Shaping a nanobody against a YqcC-like protein

Our target is a YqcC-like domain-containing protein from Gammaproteobacteria, and the sequence we use may be just one domain of it. The binding site spans a stretch of loop and a nearby helical segment.

The target sequence is: MNNQEVLALLDAMETELRCLNVWETCPPSSEALSSTTPFCIDTLQMSQWLQWVFMPRIRAIVEAGGVLPSGANMKPYAQEALPVDKIESEQLILLIERFDRLMQ

The binder is a nanobody of 120 residues, and it starts as: QVQLQESGGGLVQAGGSLRLSCAASGSGSNIFLFGWYRQAPGKQRELLASILRRGVTNYADSVKDRFTISRDNAKNTVYLQINSLKPEDTAVYYCNSLLVLSSRYKETYWGQGTQVTVSS

A model of the two together, with the target as the first chain:
Amino acid sequence: MNNQEVLALLDAMETELRCLNVWETCPPSSEALSSTTPFCIDTLQMSQWLQWVFMPRIRAIVEAGGVLPSGANMKPYAQEALPVDKIESEQLILLIERFDRLMQ
Amino acid sequence: QVQLQESGGGLVQAGGSLRLSCAASGSGSNIFLFGWYRQAPGKQRELLASILRRGVTNYADSVKDRFTISRDNAKNTVYLQINSLKPEDTAVYYCNSLLVLSSRYKETYWGQGTQVTVSS
Repeated sequence: MNNQEVLALLDAMETELRCLNVWETCPPSSEALSSTTPFCIDTLQMSQWLQWVFMPRIRAIVEAGGVLPSGANMKPYAQEALPVDKIESEQLILLIERFDRLMQ
Repeated sequence: QVQLQESGGGLVQAGGSLRLSCAASGSGSNIFLFGWYRQAPGKQRELLASILRRGVTNYADSVKDRFTISRDNAKNTVYLQINSLKPEDTAVYYCNSLLVLSSRYKETYWGQGTQVTVSS
């Protein structure tokens, strides 16, 4: 596992989310973050799940020297969910795919 | 308003199989996502599998080799095939559905649950 590659992907994802104007300064409620639906799709937009759930989890694992989750398959979900949230970004899909490959 | 009706639970011996069904009825029946959950006594409810309208599936690691989710959009029905059952699969199994009414408004619905009991 290349921690520098993972950290660079996290930085690129933050940059893209900011460019899309979907990066938030205030977190969702604890109730929203506690959703048991996949990707918190009932309570969060995909961009919020990435910012407040996925990215902090990945950063915490890397900073603790842990092993990234395996079996990631976020790209097909993002391809269906992002249009519902009216988010159009080929770059965001590319970044999600790169994470899927790192966490195979 | 959507109502969910699960069926197909029951008592089965270890190693056996069941097929759970969940039919959605009522207005606004354009279901974006179905999910199957279970809750064993004294445990938190856990997500087992989900399926999006276009067929994209997700499985919990604990069940992905034994469980298969599918849906029939014409019938607004989701299925869970559960194979190679073990006593630890004993739980109430719940169907969940998500409707997307607009880009910012989503509603979730739960069924009443169906009991699956696996004897050794």

Residues are numbered sequentially along each chain, rather than by an antibody scheme. Nothing here is measured in a lab: structures and outcomes alike are computed predictions.

At the outset, the binder's CDR1 touches the target's Ile41 and Val84, CDR2 lies against Pro38, Pro76, Tyr77 and Glu80, and CDR3 reaches Ile41, Asp42, Val84 and Asp85. In the binder's framework, Tyr37 hydrogen-bonds to the backbone of target Thr36, and Leu47 rests on target Pro38. Each candidate is made from the best design so far, which we call the working design, and is compared with it. Changes are always in the binder.

We begin with Ser50Asn/Arg54Lys, both in CDR2. Ser50 rests against the target's Pro38, and Arg54 against its Glu80. If these changes were made, binding would probably be about the same. Asn50 only grazes Pro38, while Lys54 stays against Glu80 and adds a backbone hydrogen bond to it. The binder's Ser103 also gains a backbone hydrogen bond, to target Gln45. Lysine is long and positive like arginine, which may explain the tolerance. We keep the starting design.

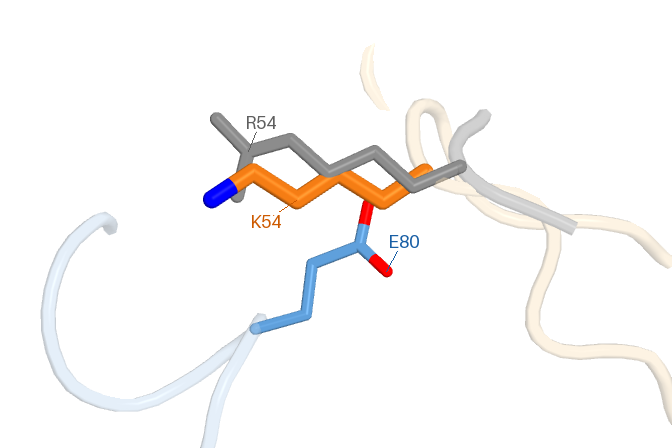
Arg54Lys beside target Glu80, with the old side chain in gray, the new one in orange and the target's residues in blue. Here and below, any dashes link polar atoms that lie close in one sampled model; the text counts only contacts that most of the models share.

Next comes Phe32Ser in CDR1, where the phenylalanine ring lies against the target's Ile41 and Val84. Here is the call: predicted binding is down. The candidate has no reliable placement on the target, so we cannot read its contacts. A small, polar serine presumably leaves bare the two hydrophobic side chains that the ring covers. Phe32 stays.

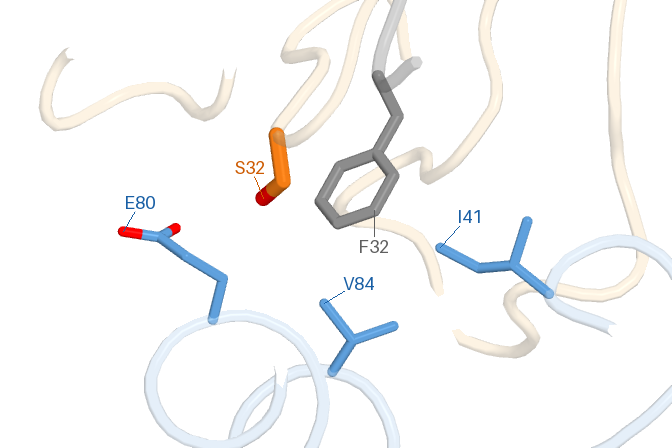
Phe32Ser with target Ile41, Glu80 and Val84.

Consider Ser50Arg, which replaces the serine beside the target's Pro38. Relative to the working design, predicted affinity is sharply lowered, and no convincing complex emerges. Asparagine was tolerated here alongside another change, so serine itself does not seem essential. More likely, arginine is too long, or its charge too awkward, for the space beside the proline ring.

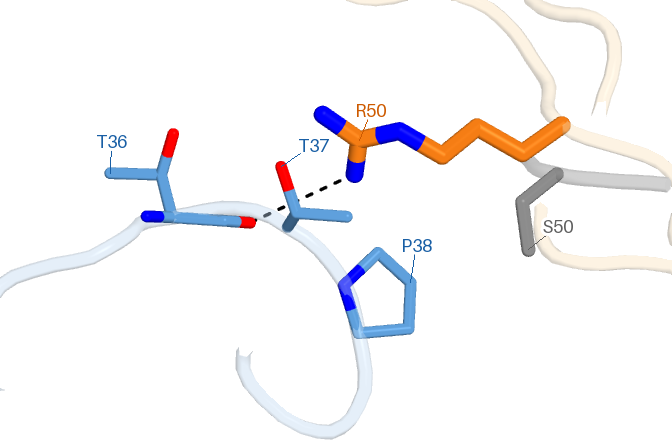
Ser50Arg with target Thr36, Thr37 and Pro38.

Now take Ser50Thr/Leu98Lys. Ser50 touches the target's Pro38, and Leu98, in CDR3, sits against its Ile41 and Asp42. If this pair is introduced, binding is expected to weaken. The binder's position becomes uncertain. A lysine near an aspartate may look attractive, but it also brings charge to the hydrophobic Ile41. That is a plausible cost, though we cannot separate it from the effect of the threonine.

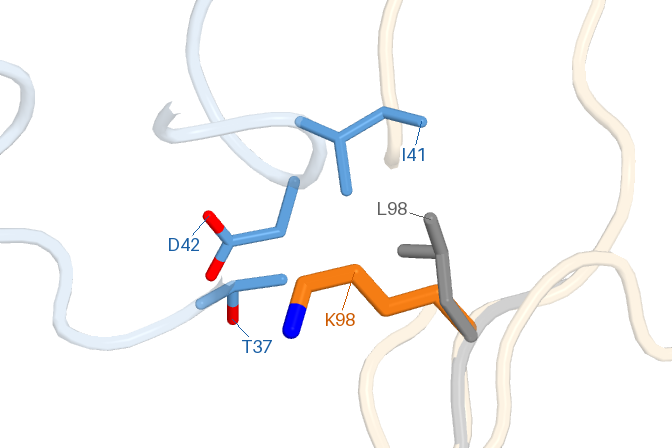
Leu98Lys, laid onto the earlier design's pose, with target Thr37, Ile41 and Asp42.

In Leu52Ile/Gly55Leu, both changes fall in CDR2. Leu52 nestles against the target's Tyr77 and Glu80, while Gly55 has no lasting contact. If these changes were made, binding would probably be compromised. There is no dependable structure to inspect. Isoleucine branches closer to the backbone than leucine and may fit less well, or the loop may need glycine's freedom to turn. We keep neither change.

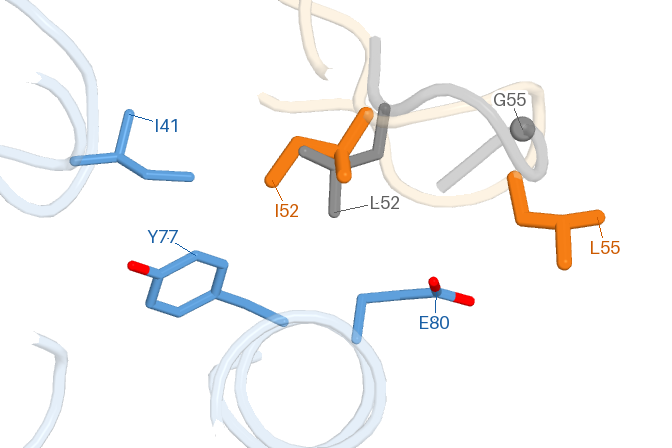
Leu52Ile/Gly55Leu with target Ile41, Tyr77 and Glu80.

The next candidate, Phe32Ser/Ser50Thr, alters both the ring against the target's Ile41 and Val84 and the serine against its Pro38. The computed call is that binding is down, again with no settled placement. Phe32Ser does comparable harm alone, so losing the ring could account for the result, and we learn little about threonine.

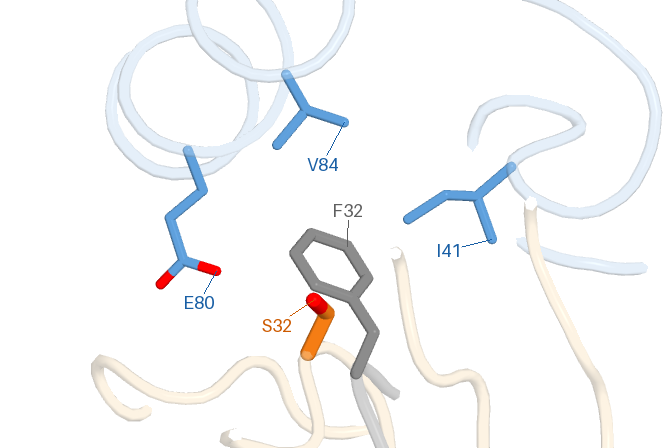
Phe32Ser, from the paired change, with target Ile41, Glu80 and Val84.

Consider Arg104Asn in CDR3, where the arginine only brushes the target's Gln45. Predicted affinity is neither appreciably raised nor lowered. Asparagine makes the same glancing contact, which suggests that neither length nor charge matters much at this edge of the interface. The working design stays as it is.

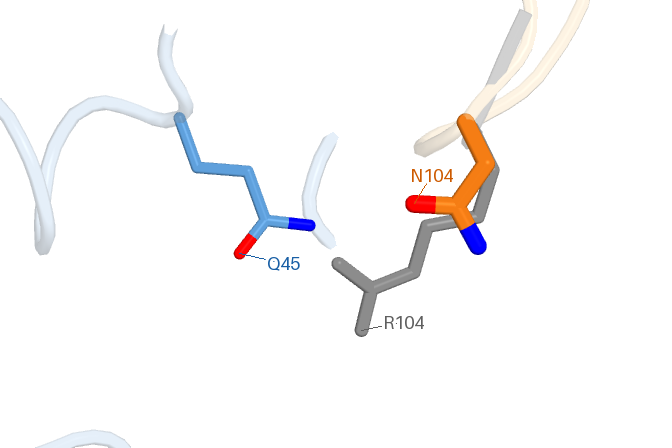
Arg104Asn beside target Gln45.

Nearby in CDR3 we have Lys106Met. The lysine forms a salt bridge with the target's Asp85 and a hydrogen bond to the backbone of its Ile41. If methionine is introduced, binding is predicted to weaken. The candidate cannot be placed with confidence. Methionine has similar reach but lacks the charged, hydrogen-donating tip, so it is probably that tip the target needs.

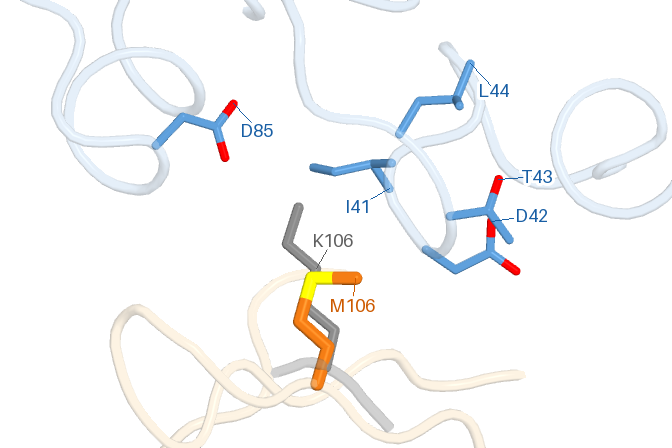
Lys106Met, laid onto the earlier design's pose, with target Ile41, Asp42, Leu44 and Asp85.

Then comes Val56Ala/Lys106Arg. Val56, in CDR2, leans on the target's Pro76, and Lys106 links its Asp85 and Ile41. If these changes were made, binding would probably be improved. Arg106 keeps both links, adds a hydrogen bond to the backbone of target Leu44, and lies against Asp42. Ala56 still touches Pro76, and the backbones of binder residues 53, 55 and 56 now hydrogen-bond to target Glu80. The binder's Asn58 also meets target Pro38. Arginine's broad tip can serve several acceptors at once, and the smaller alanine may let CDR2 settle closer. We cannot divide the credit, and both changes enter the working design.

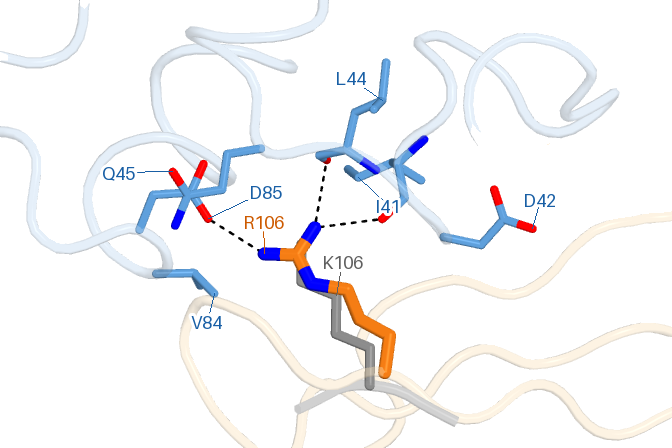
Lys106Arg with target Ile41, Asp42, Leu44 and Asp85.

From there we try Leu52Lys/Ala56Ile. Leu52 contacts the target's Tyr77 and Glu80, while Ala56 touches Pro76 and bonds to Glu80 through its backbone. Here is the call: predicted binding is far down, with no trustworthy complex. Despite the glutamate nearby, lysine may be a poor substitute for leucine against the tyrosine ring, and isoleucine may push the loop away. Either could be responsible.

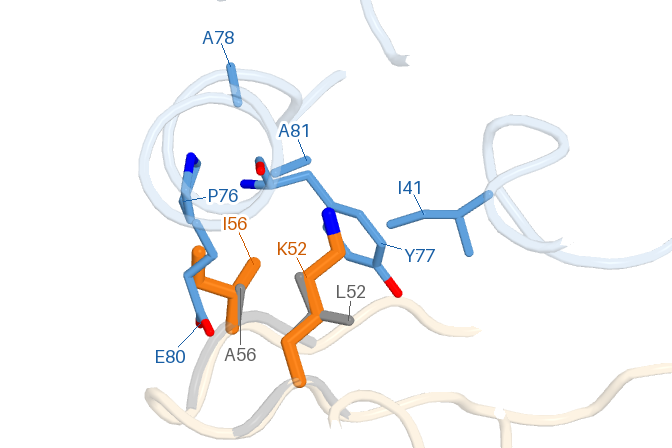
Leu52Lys/Ala56Ile, laid onto the earlier design's pose, with target Pro76, Tyr77 and Glu80.

Consider Leu52Tyr/Ala56Pro, at the same positions facing the target's Pro76, Tyr77 and Glu80. Relative to the working design, computed affinity is greatly lowered, and the binding arrangement is uncertain. Tyrosine needs more room than leucine. Proline has no backbone NH to offer a glutamate, and it constrains the loop. Both are possible causes, and we keep Leu52 and Ala56.

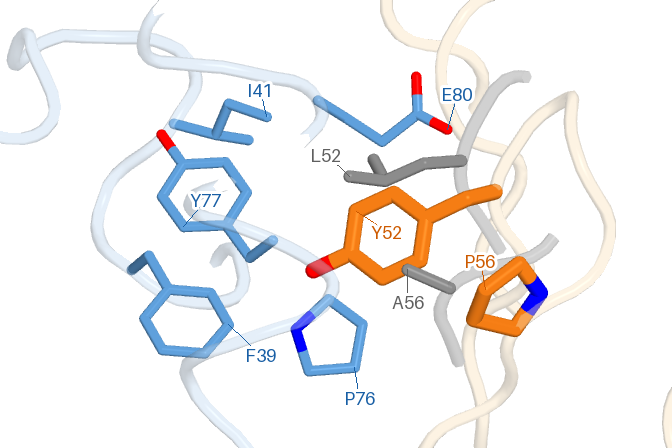
Leu52Tyr/Ala56Pro with target Pro76, Tyr77 and Glu80.

Back in CDR1 we have Leu33Arg, where the leucine makes only faint contact with the target's Thr37 and Ile41. If arginine is introduced, binding is expected to improve. Arg33 lies against Ile41, and the neighboring Phe32 gains contact with target Ala81, although the binder's Ser50 loses its hold on target Pro38. No salt bridge appears, so the benefit may come from the long side chain and a small adjustment in how the binder sits. This change earns the credit by itself and joins the working design.

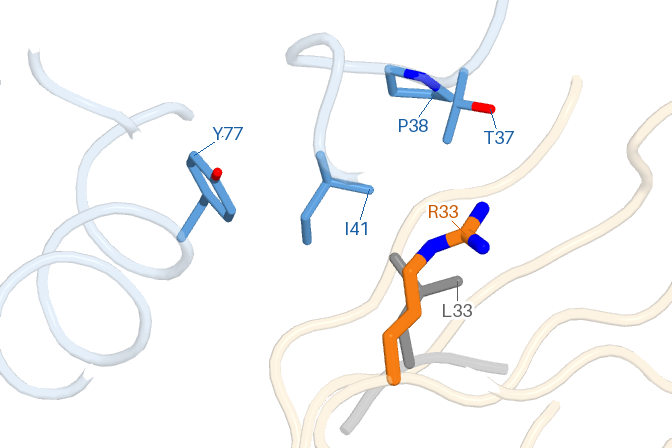
Leu33Arg with target Thr37, Pro38, Ile41 and Tyr77.

Next is Leu52His/Arg53Asn in CDR2. Leu52 rests on the target's Tyr77 and Glu80, and the backbone of Arg53 hydrogen-bonds to Glu80. If these changes were made, binding would probably be severely compromised. The nanobody adopts a different pose, with His52 against target Val84 and Asn53 bonded to the backbone of target Ile41. These contacts replace the original ones, and the loop seems to have lost the fit that held it at Tyr77 and Glu80. We set the pair aside.

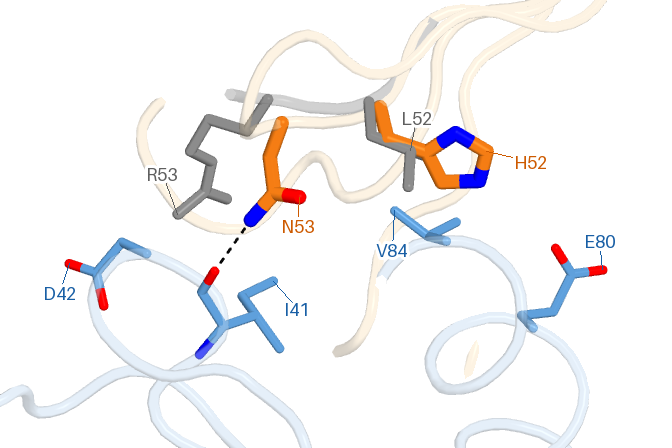
Leu52His/Arg53Asn, with the old binder laid onto the new pose, near target Ile41, Asp42, Glu80 and Val84.

Now take Arg54Ser/Arg106Lys. Arg54 lies along the target's Glu80 and bonds to it through the backbone, while Arg106 engages the target's Ile41, Asp42 and Asp85. The call is that predicted binding is steeply down. No reliable structure results. Lysine served at position 106 in the starting design, but it offers fewer hydrogen-bond donors than arginine, and serine removes the long, positive side chain beside Glu80. The two losses may compound, and both arginines stay.

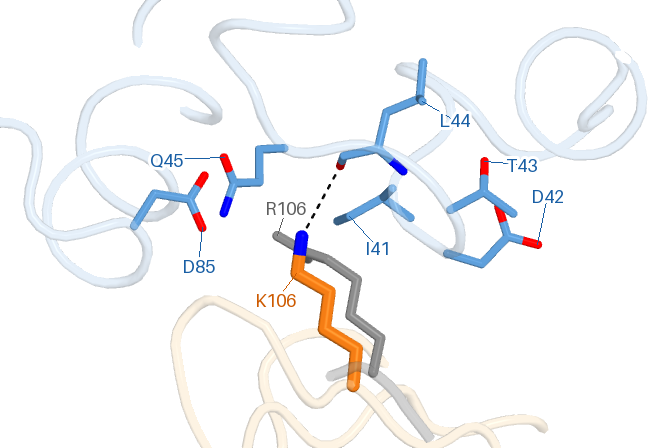
Arg106Lys with target Ile41, Asp42, Leu44 and Asp85.

Consider Leu52Pro/Asn58Leu. Leu52 sits against the target's Tyr77 and Glu80, and Asn58, also in CDR2, now only skims its Pro38. Predicted affinity is lowered by a wide margin, and the binder finds no clear position. Proline both removes leucine's reach and restricts the backbone, making it the likelier cause, but Leu58 is not tested alone.

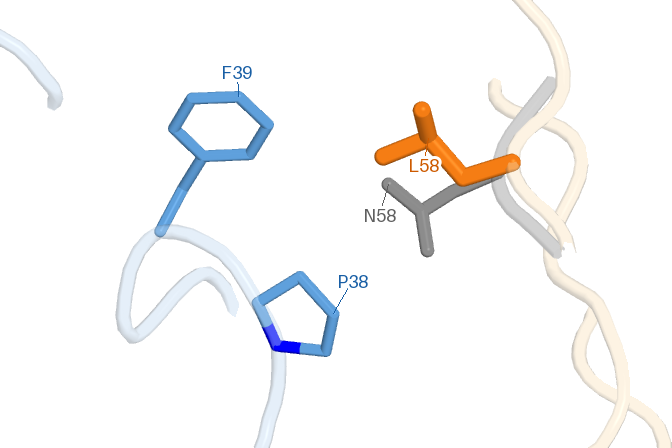
Asn58Leu, laid onto the earlier design's pose, with target Pro38 and Phe39.

With Arg33Tyr/Leu101Tyr, we replace an arginine lying on the target's Ile41 and a CDR3 leucine with no persistent target contact. If this pair is introduced, binding is expected to stay about the same. Tyr33 spreads over target Thr37, Pro38 and Ile41, while Tyr101 remains uninvolved. The wider contact brings no evident gain, but the result suggests that position 33 needs reach more than charge. The working design is unchanged.

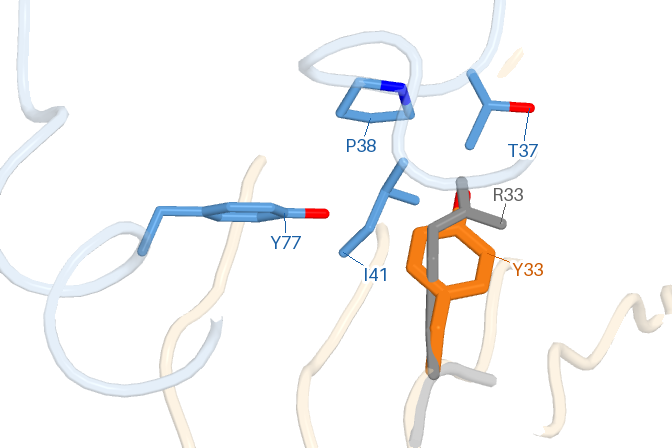
Arg33Tyr with target Thr37, Pro38, Ile41 and Tyr77.

We turn to Asn58Tyr/Ser103Pro. Asn58 grazes the target's Pro38, and Ser103, in CDR3, makes a backbone hydrogen bond to its Gln45. If these changes were made, binding would probably be improved. Tyr58 now rests firmly on Pro38, and Pro103 trades the hydrogen bond for close contact with target Gln45, Asp85 and Lys86. Aromatic rings often pair well with proline, and Pro103 may steady CDR3 while filling space. Neither change is isolated, and we carry both forward.

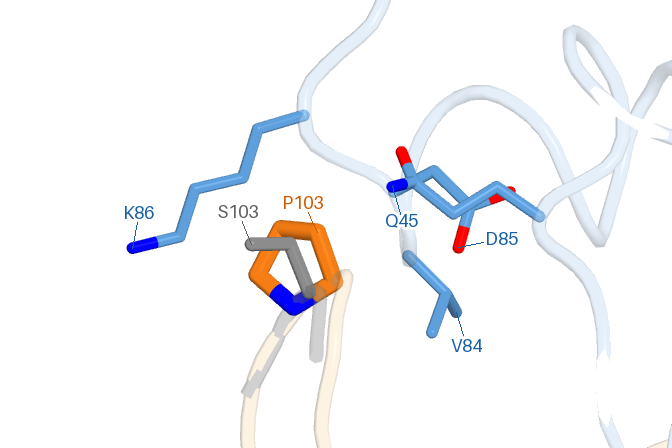
Ser103Pro with target Gln45, Val84, Asp85 and Lys86.

Now comes Phe32Ile/Ala56Leu. Phe32 by this point covers the target's Ile41, Glu80, Ala81 and Val84, while Ala56 touches Pro76 and bonds to Glu80. Here is the call: computed binding is sharply down. Of the ring's partners, Ile32 keeps only Val84. Leu56 reaches Pro76 and Tyr77, but the backbone bonds from binder residues 53 and 56 to Glu80 disappear. The binder's Arg106 picks up a contact with target Thr43. Isoleucine seems too small to replace the ring, and leucine may prop CDR2 away from the helix, though their shares are unknown. We keep neither.

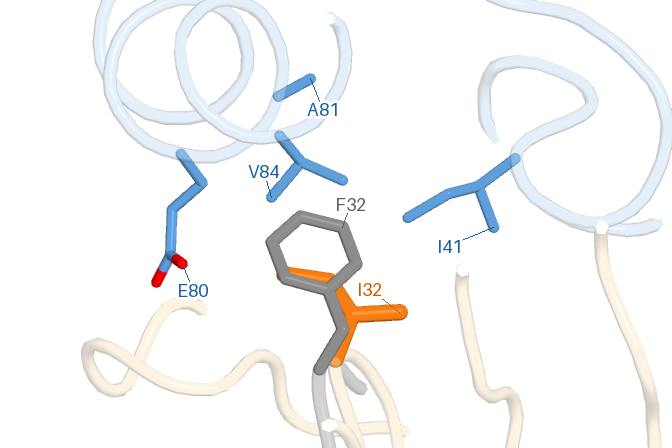
Phe32Ile with target Ile41, Glu80, Ala81 and Val84.

The best design overall therefore carries Leu33Arg/Val56Ala/Asn58Tyr/Ser103Pro/Lys106Arg. It is predicted to bind far better than the starting nanobody, and its modelled interface is a confident one.

Its sequence is: QVQLQESGGGLVQAGGSLRLSCAASGSGSNIFRFGWYRQAPGKQRELLASILRRGATYYADSVKDRFTISRDNAKNTVYLQINSLKPEDTAVYYCNSLLVLSPRYRETYWGQGTQVTVSS

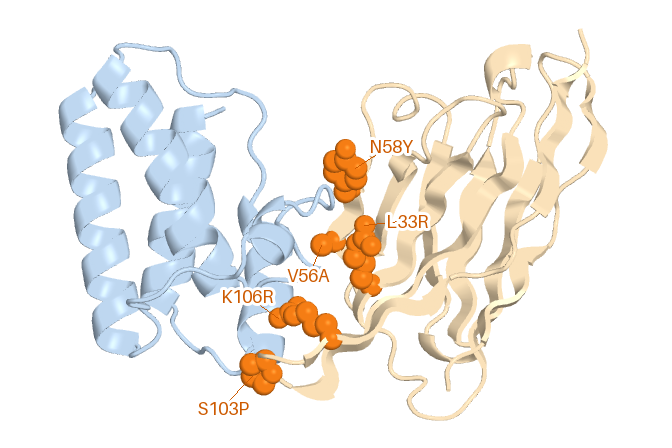
The whole final complex, with the target in pale blue, the binder in pale orange and the side chains that differ from the start as orange spheres.

So what does this target want from a binder? The predictions favor a large aromatic side chain at binder position 32, spanning the target's Ile41 and Val84, with a long neighbor at 33, either arginine or tyrosine. At 106 they favor a positive hydrogen-bond donor, arginine in the best design, joining the target's Asp85 to the backbone of its Ile41. In CDR2 they favor leucine at 52, a long, positive residue at 54, glycine at 55 and a small residue at 56, with the loop's backbone close to target Glu80. Binder Leu47 and Tyr58 cover target Pro38, while in CDR3 Leu98 meets Ile41, Val100 meets Val84, and Pro103 fits against Gln45, Asp85 and Lys86. Binder positions 101 and 104 appear more forgiving.

The predictions argue against shrinking Phe32, removing the charge at 106, or putting arginine at 50. They also discourage replacing Leu52, enlarging or stiffening position 56, and placing lysine at 98, although those warnings all rest on paired changes.